User: The target is bacterial 5-oxoprolinase subunit PxpB.

Target sequence: MGQAGFPRFLWAGDACVVVEFGDHIDLDINARVRLEARKLEEAAPSWLVETVPTYRSLAVYIDPWSASRKEAMEGVQKICEGTGTIVAREAERVDLPVFYGEEYGPDMERVCSHTGLSPEKVVHLHSAPEYHVYMIGFSPGFPYLGGMDPALDTPRLGNPRTVIPAGSVGIAGMQTGVYPSETPGGWNIIGRTPLKLFDPERRQPFLLGPGMTIRFVPVDRATFLQMSEKDGGPAR

Starting minibinder: SRRERWRRSLKRIQKKLEAAKTLDDLREVREELKEFVRAVFIFQPMQREEELWILDNINMDNFDEAYAPLRGIIRYLLLMLQ

Co-folded model of the target and the binder:
């Protein structure tokens, strides 16, 4: 089931127990992280403040006024040691339309130069796989994705770009992702999605969540502009 | 909650930025933001490294060139805590 020698239970500071489920990024390990987070949230022990799932570990924040360190650690261990069934294998899938290149992908030439690939090949390799959402980072709707083809590996920019528009699709090292809102950043921008990853006015404010699968679907400029106007997402 | 405490800390830093008059004021804001990033992203080392790298590469020799990205980062982090 799991990797030998895991899970490991570690204190991080005074108020957080970190549960490690493995030493590498892996789909089954990541599924275990999500399962154990749900188990803790459903048990809702009095000392539980919050869980934060990551690629291969779970940060469990505790209220030290509600339990001693020993009680909290034993509680975390008891819940995480217990039997759990991986709930529903069916992962939600999201097709994310992307207009690649030109003014919406200002770093496409840099990626091509670094990798030795044509722009058409970059788009093909980037859009072909299904990507697993390992975690939503600190931000609303910023997906940390796994599954990018290693041929696309391109180091981040030497200096951050002062403004990256919301919806920008980027590559940095072995990672790809989408900026949910305007911010400075150093990823190589290869395209833009017209969809909003976070919209507080939506019934479901977050487009993506951990455990989902996405595909990037290339669209032409006319389609991108039409979707941008209708959805109020990023535009020129 | 921890997110509320973080949000209050960022709002305090935001007020310091809004009141800043000198480059030294902006350097202080940057250092407080770096401390915030280190504390908040304990378990997201890739995001921690990226935010610190962005902060370290802000041009601190020109007030307007320093002010704008500091403001942008604070707004982005506040949105992330909503």
């Amino acid at each position: 089931m799991g990797q030998a020698g895991f899970p490991r239970f570690l204190w991080a500071g005074d108020a957080c127990v970190v549960v490690e489920f493995g030493d590498h990024i892996d789909l089954d390990i990541n599924a275990r992280v999500r399962l154990e987070a749900r188990k803790l949230e459903e048990a809702a022990p009095s000392w539980l403040v919050e869980t934060v799932p990551t690629y291969r570990s779970l940060a469990v924040y505790i209220d030290p006024w509600s339990a001693s360190r020993k009680e909290a650690m034993e509680g975390v261990q008891k819940i995480c040691e217990g039997t759990g069934t991986i709930v529903a294998r069916e992962a939600e899938r999201v097709d994310l339309p992307v207009f690649y290149g030109e003014e919406y992908g200002p770093d496409m030439e840099r990626v091509c130069s670094h990798t030795g690939l044509s722009p058409e090949k970059v788009v093909h390799l980037h859009s072909a796989p299904e990507y697993h959402v390992y975690m939503i980072g600190f931000s609303p709707g910023f997906p940390y994705l796994g599954g990018m083809d290693p041929a696309l590996d391109t180091p981040r920019l030497g200096n951050p770009r002062t403004v990256i528009p919301a919806g920008s699709v980027g590559i940095a090292g072995m990672q790809t992702g989408v900026y949910p809102s305007e911010t400075p950043g150093g990823w190589n921008i290869i395209g833009r999605t017209p969809l909003k990853l976070f919209d507080p006015e939506r019934r479901q404010p977050f487009l993506l969540g951990p455990g989902m699968t996405i595909r990037f679907v290339p669209v032409d400029r006319a389609t991108f502009l039409q979707m941008s106007e209708k959805d109020g997402g990023p535009a020129r | 909650s921890r997110r509320e405490r973080w949000r209050r800390s960022l709002k305090r830093i935001q007020k310091k930025l809004e009141a800043a008059k000198t480059l030294d004021d902006l350097r202080e804001v940057r250092e407080e933001l770096k401390e915030f990033v280190r504390a908040v992203f304990i378990f997201q080392p890739m995001q921690r490294e990226e935010e610190l790298w962005i902060l370290d590469n802000i041009n601190m020799d020109n007030f307007d060139e320093a002010y704008a990205p500091l403001r942008g980062i604070i707004r982005y982090l506040l949105l992330m805590l909503q």

All structures and binding effects here are computed predictions, not measurements. How would you describe the impact of the binder swap L81Y?

Expert: Negative, most likely. Neither leucine nor tyrosine at this helix 4 position gives a reliably placed binder, so contacts cannot explain it. The start remains the template, the best design so far, on which each step builds.

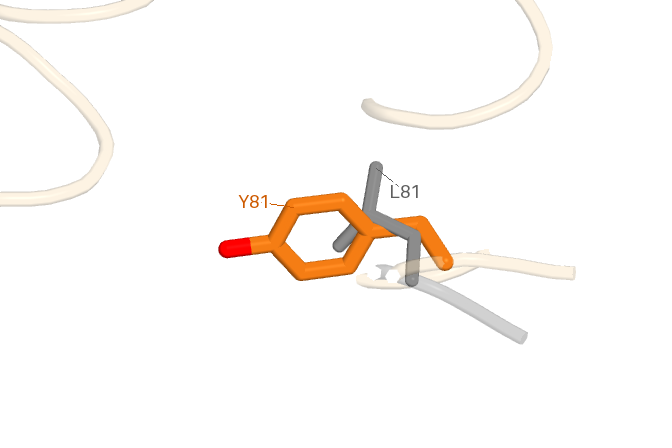
L81Y, with the old binder overlaid on the new pose, the old side chain gray and the new orange; target residues, blue in close-ups, are too distant to draw. Throughout, dashed lines are the polar contacts of just the one model drawn; only those that persist from model to model count as bonds in the text.

User: What is the predicted consequence of P69V?

Expert: Improvement, and a large one. The binder now docks convincingly, with Val69 in helix 4 against the target's Thr162 and Pro184. Proline lacks the backbone NH that helices use for hydrogen bonding, so removing it plausibly steadies the helix. This becomes the template.

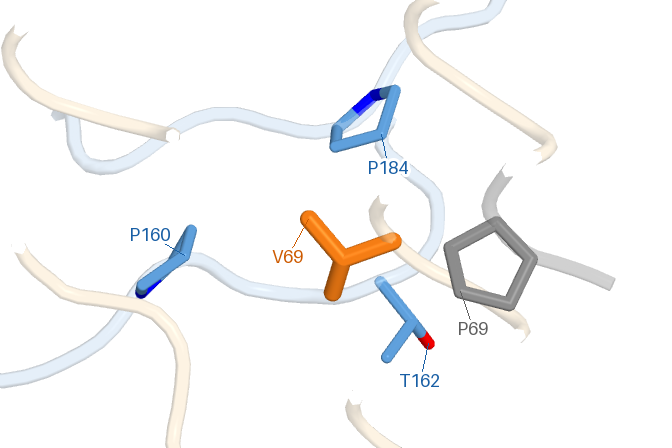
P69V beside the target's Pro160, Thr162 and Pro184.

User: Which way does predicted affinity move with E50D and W53E?

Expert: Downward. In helix 3, the binder's Asp50 keeps Glu50's salt bridge to the target's Arg156, while its hydrogen bond moves from the target's Trp187 to Tyr144. The binder's Trp53 covers the target's Arg156, Leu157, Asn159, Pro160 and Gly186, but Glu53 reaches only Arg156. Losing that broad ring may be the cost, though the swaps come together. The template stays.

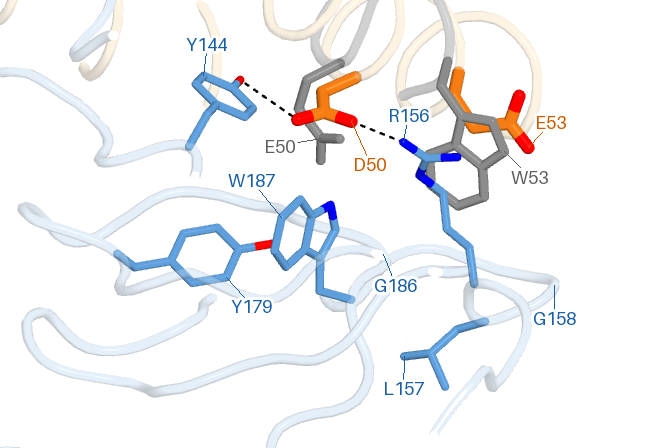
E50D and W53E with target residues including Tyr144, Arg156 and Trp187.

User: Do F36W and I58M reduce the modelled affinity?

Expert: No, they raise it. Binder position 36, in helix 2, has no lasting target contact with either ring. In a binder loop, Ile58 grazes the target's Asn159 and Pro160, and Met58 only Pro160. The binder's Gln44 picks up the target's Ile136, but the contacts do little to explain the gain. Both swaps join the template.

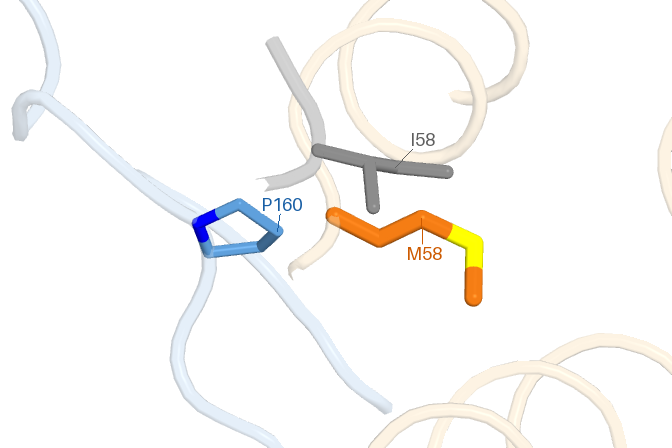
I58M next to the target's Pro160.

User: Is the G72E variant expected to bind less well than the template?

Expert: Yes, less well. The binder's Gly72, in helix 4, skims the target's Thr183 and Pro184, while Glu72 presses against Val163 and Pro184. Elsewhere, the binder's Gln44 and Leu79 lose the target's Ile136 and Phe198, respectively. A long side chain here may nudge the helix out of place, and the template keeps glycine.

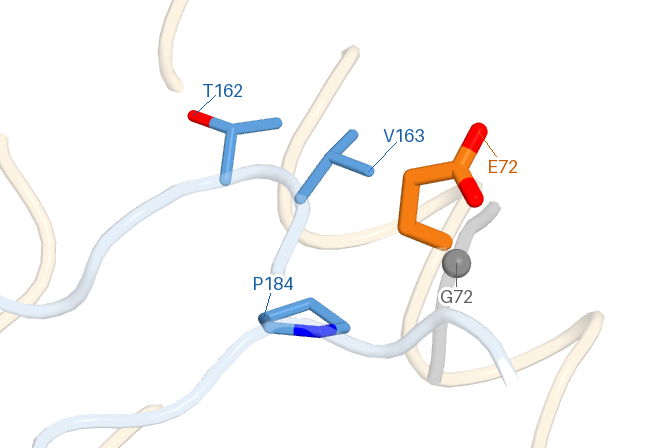
G72E near the target's Thr162, Val163 and Pro184.

User: Is M46E with W53E bad news for binding?

Expert: Yes, very bad news in the prediction. In the template's helix 3, Met46 nestles against the target's Tyr55, Tyr144 and Gln175, and Trp53 lies along the target loop from Arg156 to Pro160. With both glutamates, no dependable pose emerges. Charges probably substitute poorly for these large nonpolar surfaces, and neither swap is kept.

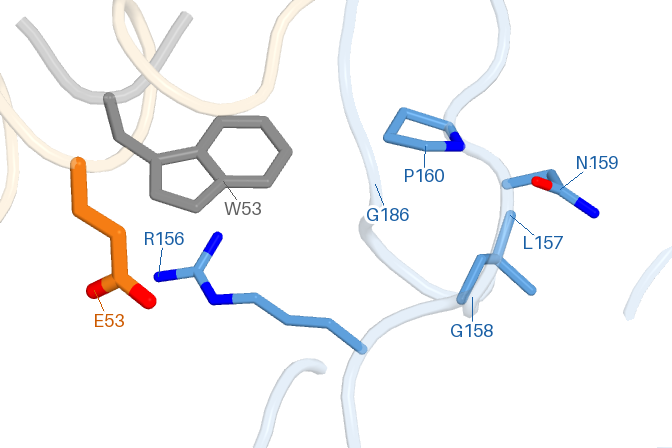
W53E with the target's Arg156 to Pro160 stretch and Gly186.

User: How would you describe the impact of F43T and A68Y?

Expert: Negative, by the prediction. The binder's loop residue Phe43 rests on the target's strand residues Cys16, Val18, Ala59 and Tyr61. Thr43 adds a hydrogen bond to Tyr61 but gives up Cys16 and Val18. Binder position 68 only brushes the target's Thr162 either way, so lost hydrophobic cover is the likelier cause, though it is not isolated. The template stands.

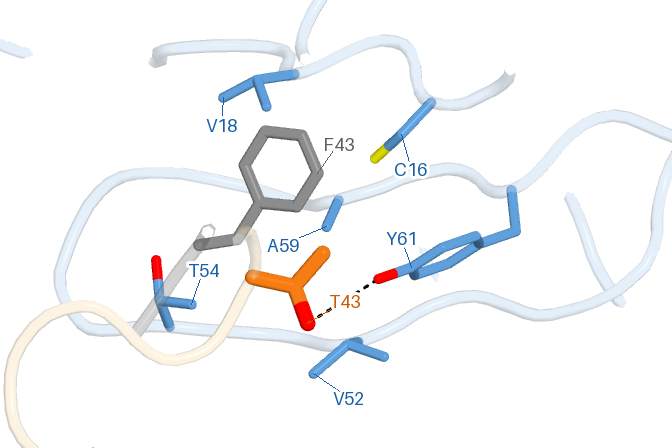
F43T among target residues including Cys16, Val18, Ala59 and Tyr61.

User: What is the computed consequence of M46K and L79M?

Expert: Decline, a steep one. The template sets Met46 against the target's Tyr55, Tyr144 and Gln175, and Leu79, in helix 4, against the target's Phe198. The variant cannot be placed reliably and is dropped. Burying lysine's charge seems more disruptive than exchanging nonpolar chains, but either swap could contribute.

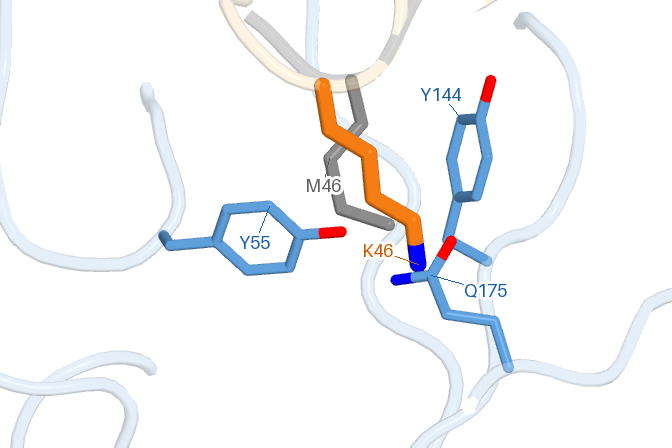
M46K overlaid on the earlier pose, with the target's Tyr55, Tyr144 and Gln175.

User: Where does predicted affinity go with Q44S and N57D?

Expert: Sharply downward. The binder's loop residue Gln44 leans on the target's Ile136 and Gly137, and its Asn57, in helix 3, shares a backbone hydrogen bond with the target's Asn159. The variant has no trustworthy docking. Serine may be too short, or aspartate's charge unwelcome. The template is unchanged.

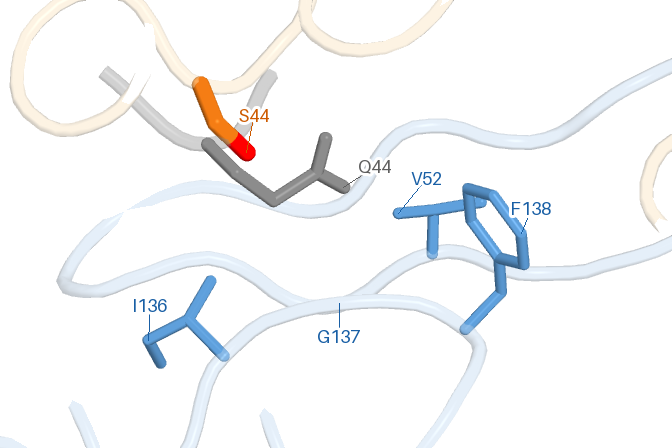
Q44S overlaid on the earlier pose, with the target's Val52, Ile136, Gly137 and Phe138.

User: Do E50D and I54K reduce the computed affinity?

Expert: No, they raise it. The binder's Asp50 preserves Glu50's salt bridge to the target's Arg156 and hydrogen bond to Trp187, adds a hydrogen bond to the target's Tyr144, and sits against both rings. A turn along helix 3, Lys54 retains Ile54's contact with the target's Pro160 and Pro184, loses Gly185, and hydrogen-bonds to the Pro184 backbone. Lysine may suit this spot because it has both a nonpolar stem and a polar tip. The binder's Trp36 also now reaches the target's Phe138. Neither swap can take sole credit, and both enter the template.

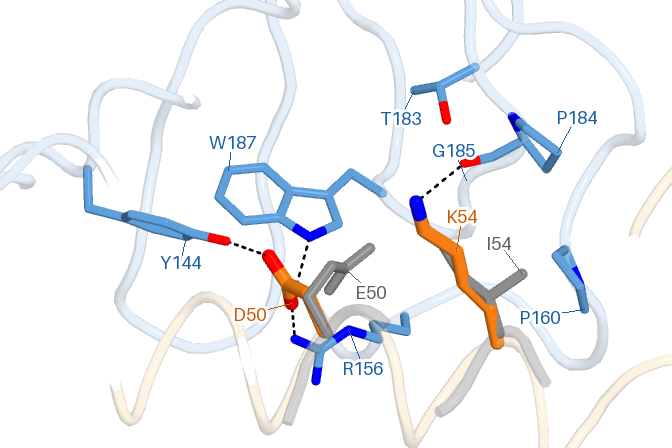
E50D and I54K with target residues including Tyr144, Arg156, Pro160, Pro184 and Trp187.

User: Is the variant with F43W and I73F predicted to bind less well than the template?

Expert: Yes, far less well. The binder's Trp43 keeps Phe43's partners, adding the target's Ala12 and a hydrogen bond to Tyr61. In helix 4, however, Phe73 only grazes the target's Pro184, where Ile73 fits closely, and the binder's Tyr76 loses the target's Ser181. Either bulkier residue may upset the fit despite the added contacts. Neither is kept.

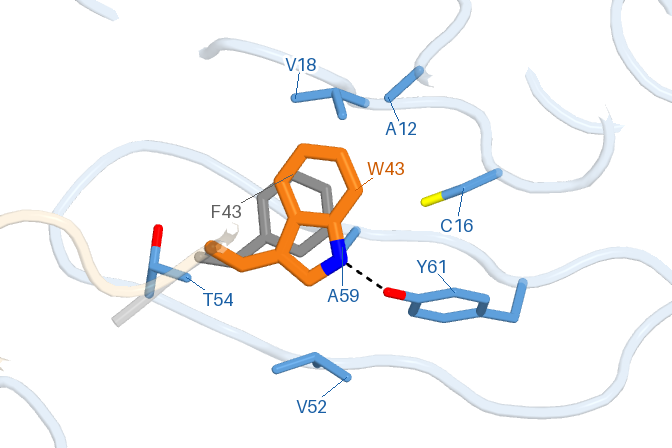
F43W among target residues including Ala12, Cys16, Val18 and Tyr61.

User: Is G72F bad news for binding?

Expert: Yes, it is predicted to be. The binder's Phe72 meets the target's Val163 and Pro184, where glycine makes only faint contact, but the binder's Trp36 loses the target's Phe138. Since a charged and an aromatic replacement both fall short, size is the probable problem. Gly72 stays in the template.

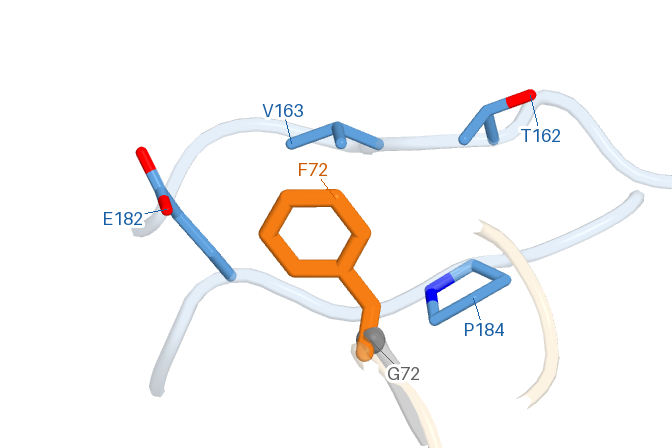
G72F near the target's Thr162, Val163, Glu182 and Pro184.

User: What impact do E65R and I73A have on modelled binding?

Expert: Strongly negative, most likely. In helix 4, Arg65 loses Glu65's slight touch on the target's Thr162, and Ala73 loses Ile73's hold on the target's Pro184. The binder shifts, and its Trp36, Gln44 and Leu79 shed contacts too. Alanine may be too small to seat the helix, though the charge reversal could also matter. The template holds.

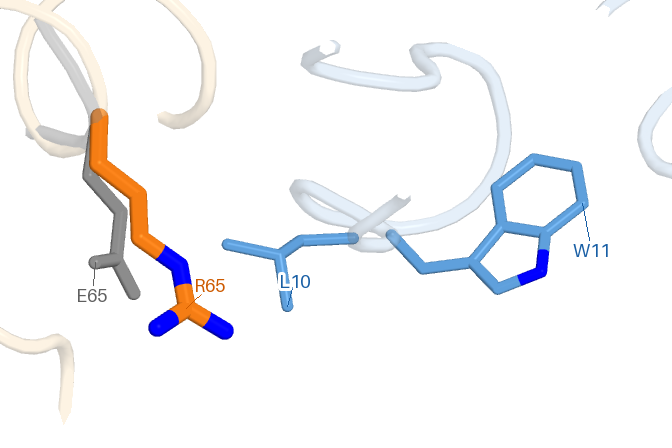
E65R, with the old binder overlaid on the new pose, beside the target's Leu10 and Trp11.

User: What is expected of V69Y with M80L?

Expert: Decline, and a large one. The binder's Met80, in helix 4, lies among the target's Phe138, Gly141, Phe198 and Phe206, whereas Leu80 reaches only Pro140. The binder's Tyr69 adds the target's Pro160 to valine's partners, yet its Trp53 and Asn57 both lose the target's Asn159. Branched leucine may fit poorly where flexible methionine threads in, or tyrosine may crowd the target loop. Both swaps are dropped.

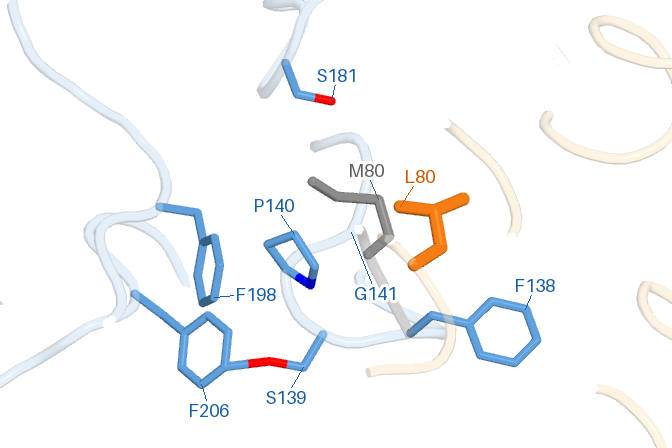
M80L among target residues including Phe138, Pro140, Phe198 and Phe206.

User: Which way does modelled affinity move with F41M and K54R?

Expert: Far downward. The binder's loop position 41 touches the target's Phe138 with either residue. Its Arg54 keeps the hydrogen bond to the target's Pro184 backbone but loses lysine's snug fit against Pro160 and Pro184, and its Phe43 parts from the target's Tyr61. Losing the proline contacts or the aromatic pairing could be responsible. The template stays.

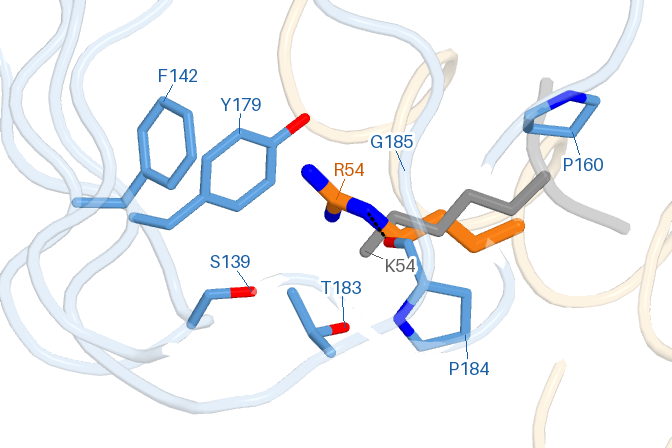
K54R with target residues including Pro160, Thr183, Pro184 and Gly185.

User: Does W53I reduce the predicted affinity?

Expert: Yes, greatly. The binder's Trp53 spans the target's Arg156 to Pro160 and Gly186, and with isoleucine no credible pose forms. This lone swap suggests that being hydrophobic is not enough here, and that the loop needs a broad, flat ring. The template keeps tryptophan.

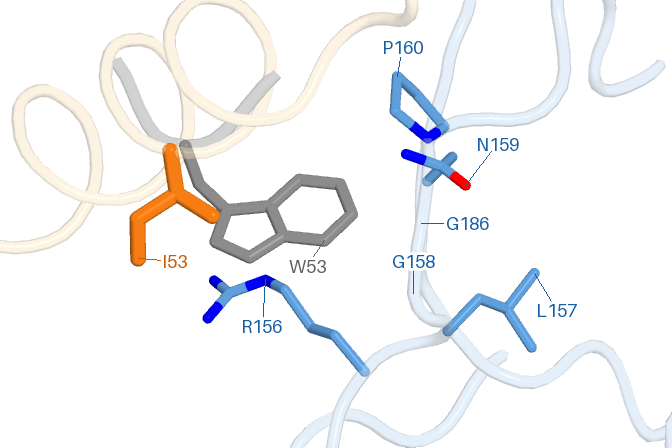
W53I overlaid on the earlier pose, with the target's Arg156 to Pro160 stretch and Gly186.

User: Which design comes out best overall?

Expert: The one carrying P69V, F36W, I58M, E50D and I54K. It has a confidently modelled interface and is predicted to bind far better than the start.

Its sequence: SRRERWRRSLKRIQKKLEAAKTLDDLREVREELKEWVRAVFIFQPMQREDELWKLDNMNMDNFDEAYAVLRGIIRYLLLMLQ

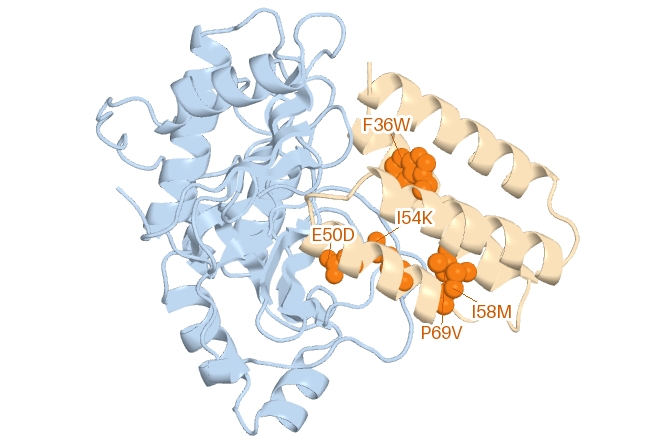
The whole final complex, with the target pale blue, the binder pale orange and side chains that differ from the start as orange spheres.

User: What does this target want from a binder?

Expert: The predictions favor a binder whose helix 3 offers a broad ring, Trp53, to the target's Arg156 to Pro160 loop, and an uncharged Met46 to the target's Tyr55 and Tyr144. They also favor the binder's Asp50 and Lys54 together, the acid pairing with the target's Arg156 and the lysine lying across Pro160 and Pro184.

In helix 4, they favor valine over proline at 69, tiny Gly72 and mid-sized Ile73, all around the target's Pro184, with Leu79 and Met80 against the target's Phe198. The binder's Phe43 covers the target's strand patch at Cys16 and Val18, its Trp36 and Phe41 flank the target's Phe138, and its Gln44 and Asn57 engage the target's loops. Many of these preferences rest on paired swaps; those at binder positions 53, 69 and 72 are the clearest.

The predictions argue against proline at 69, bulk at 72, charge at 46 and shrinking the ring at 53. They also disfavor trading a close nonpolar fit for an extra contact that loosens the rest of the interface.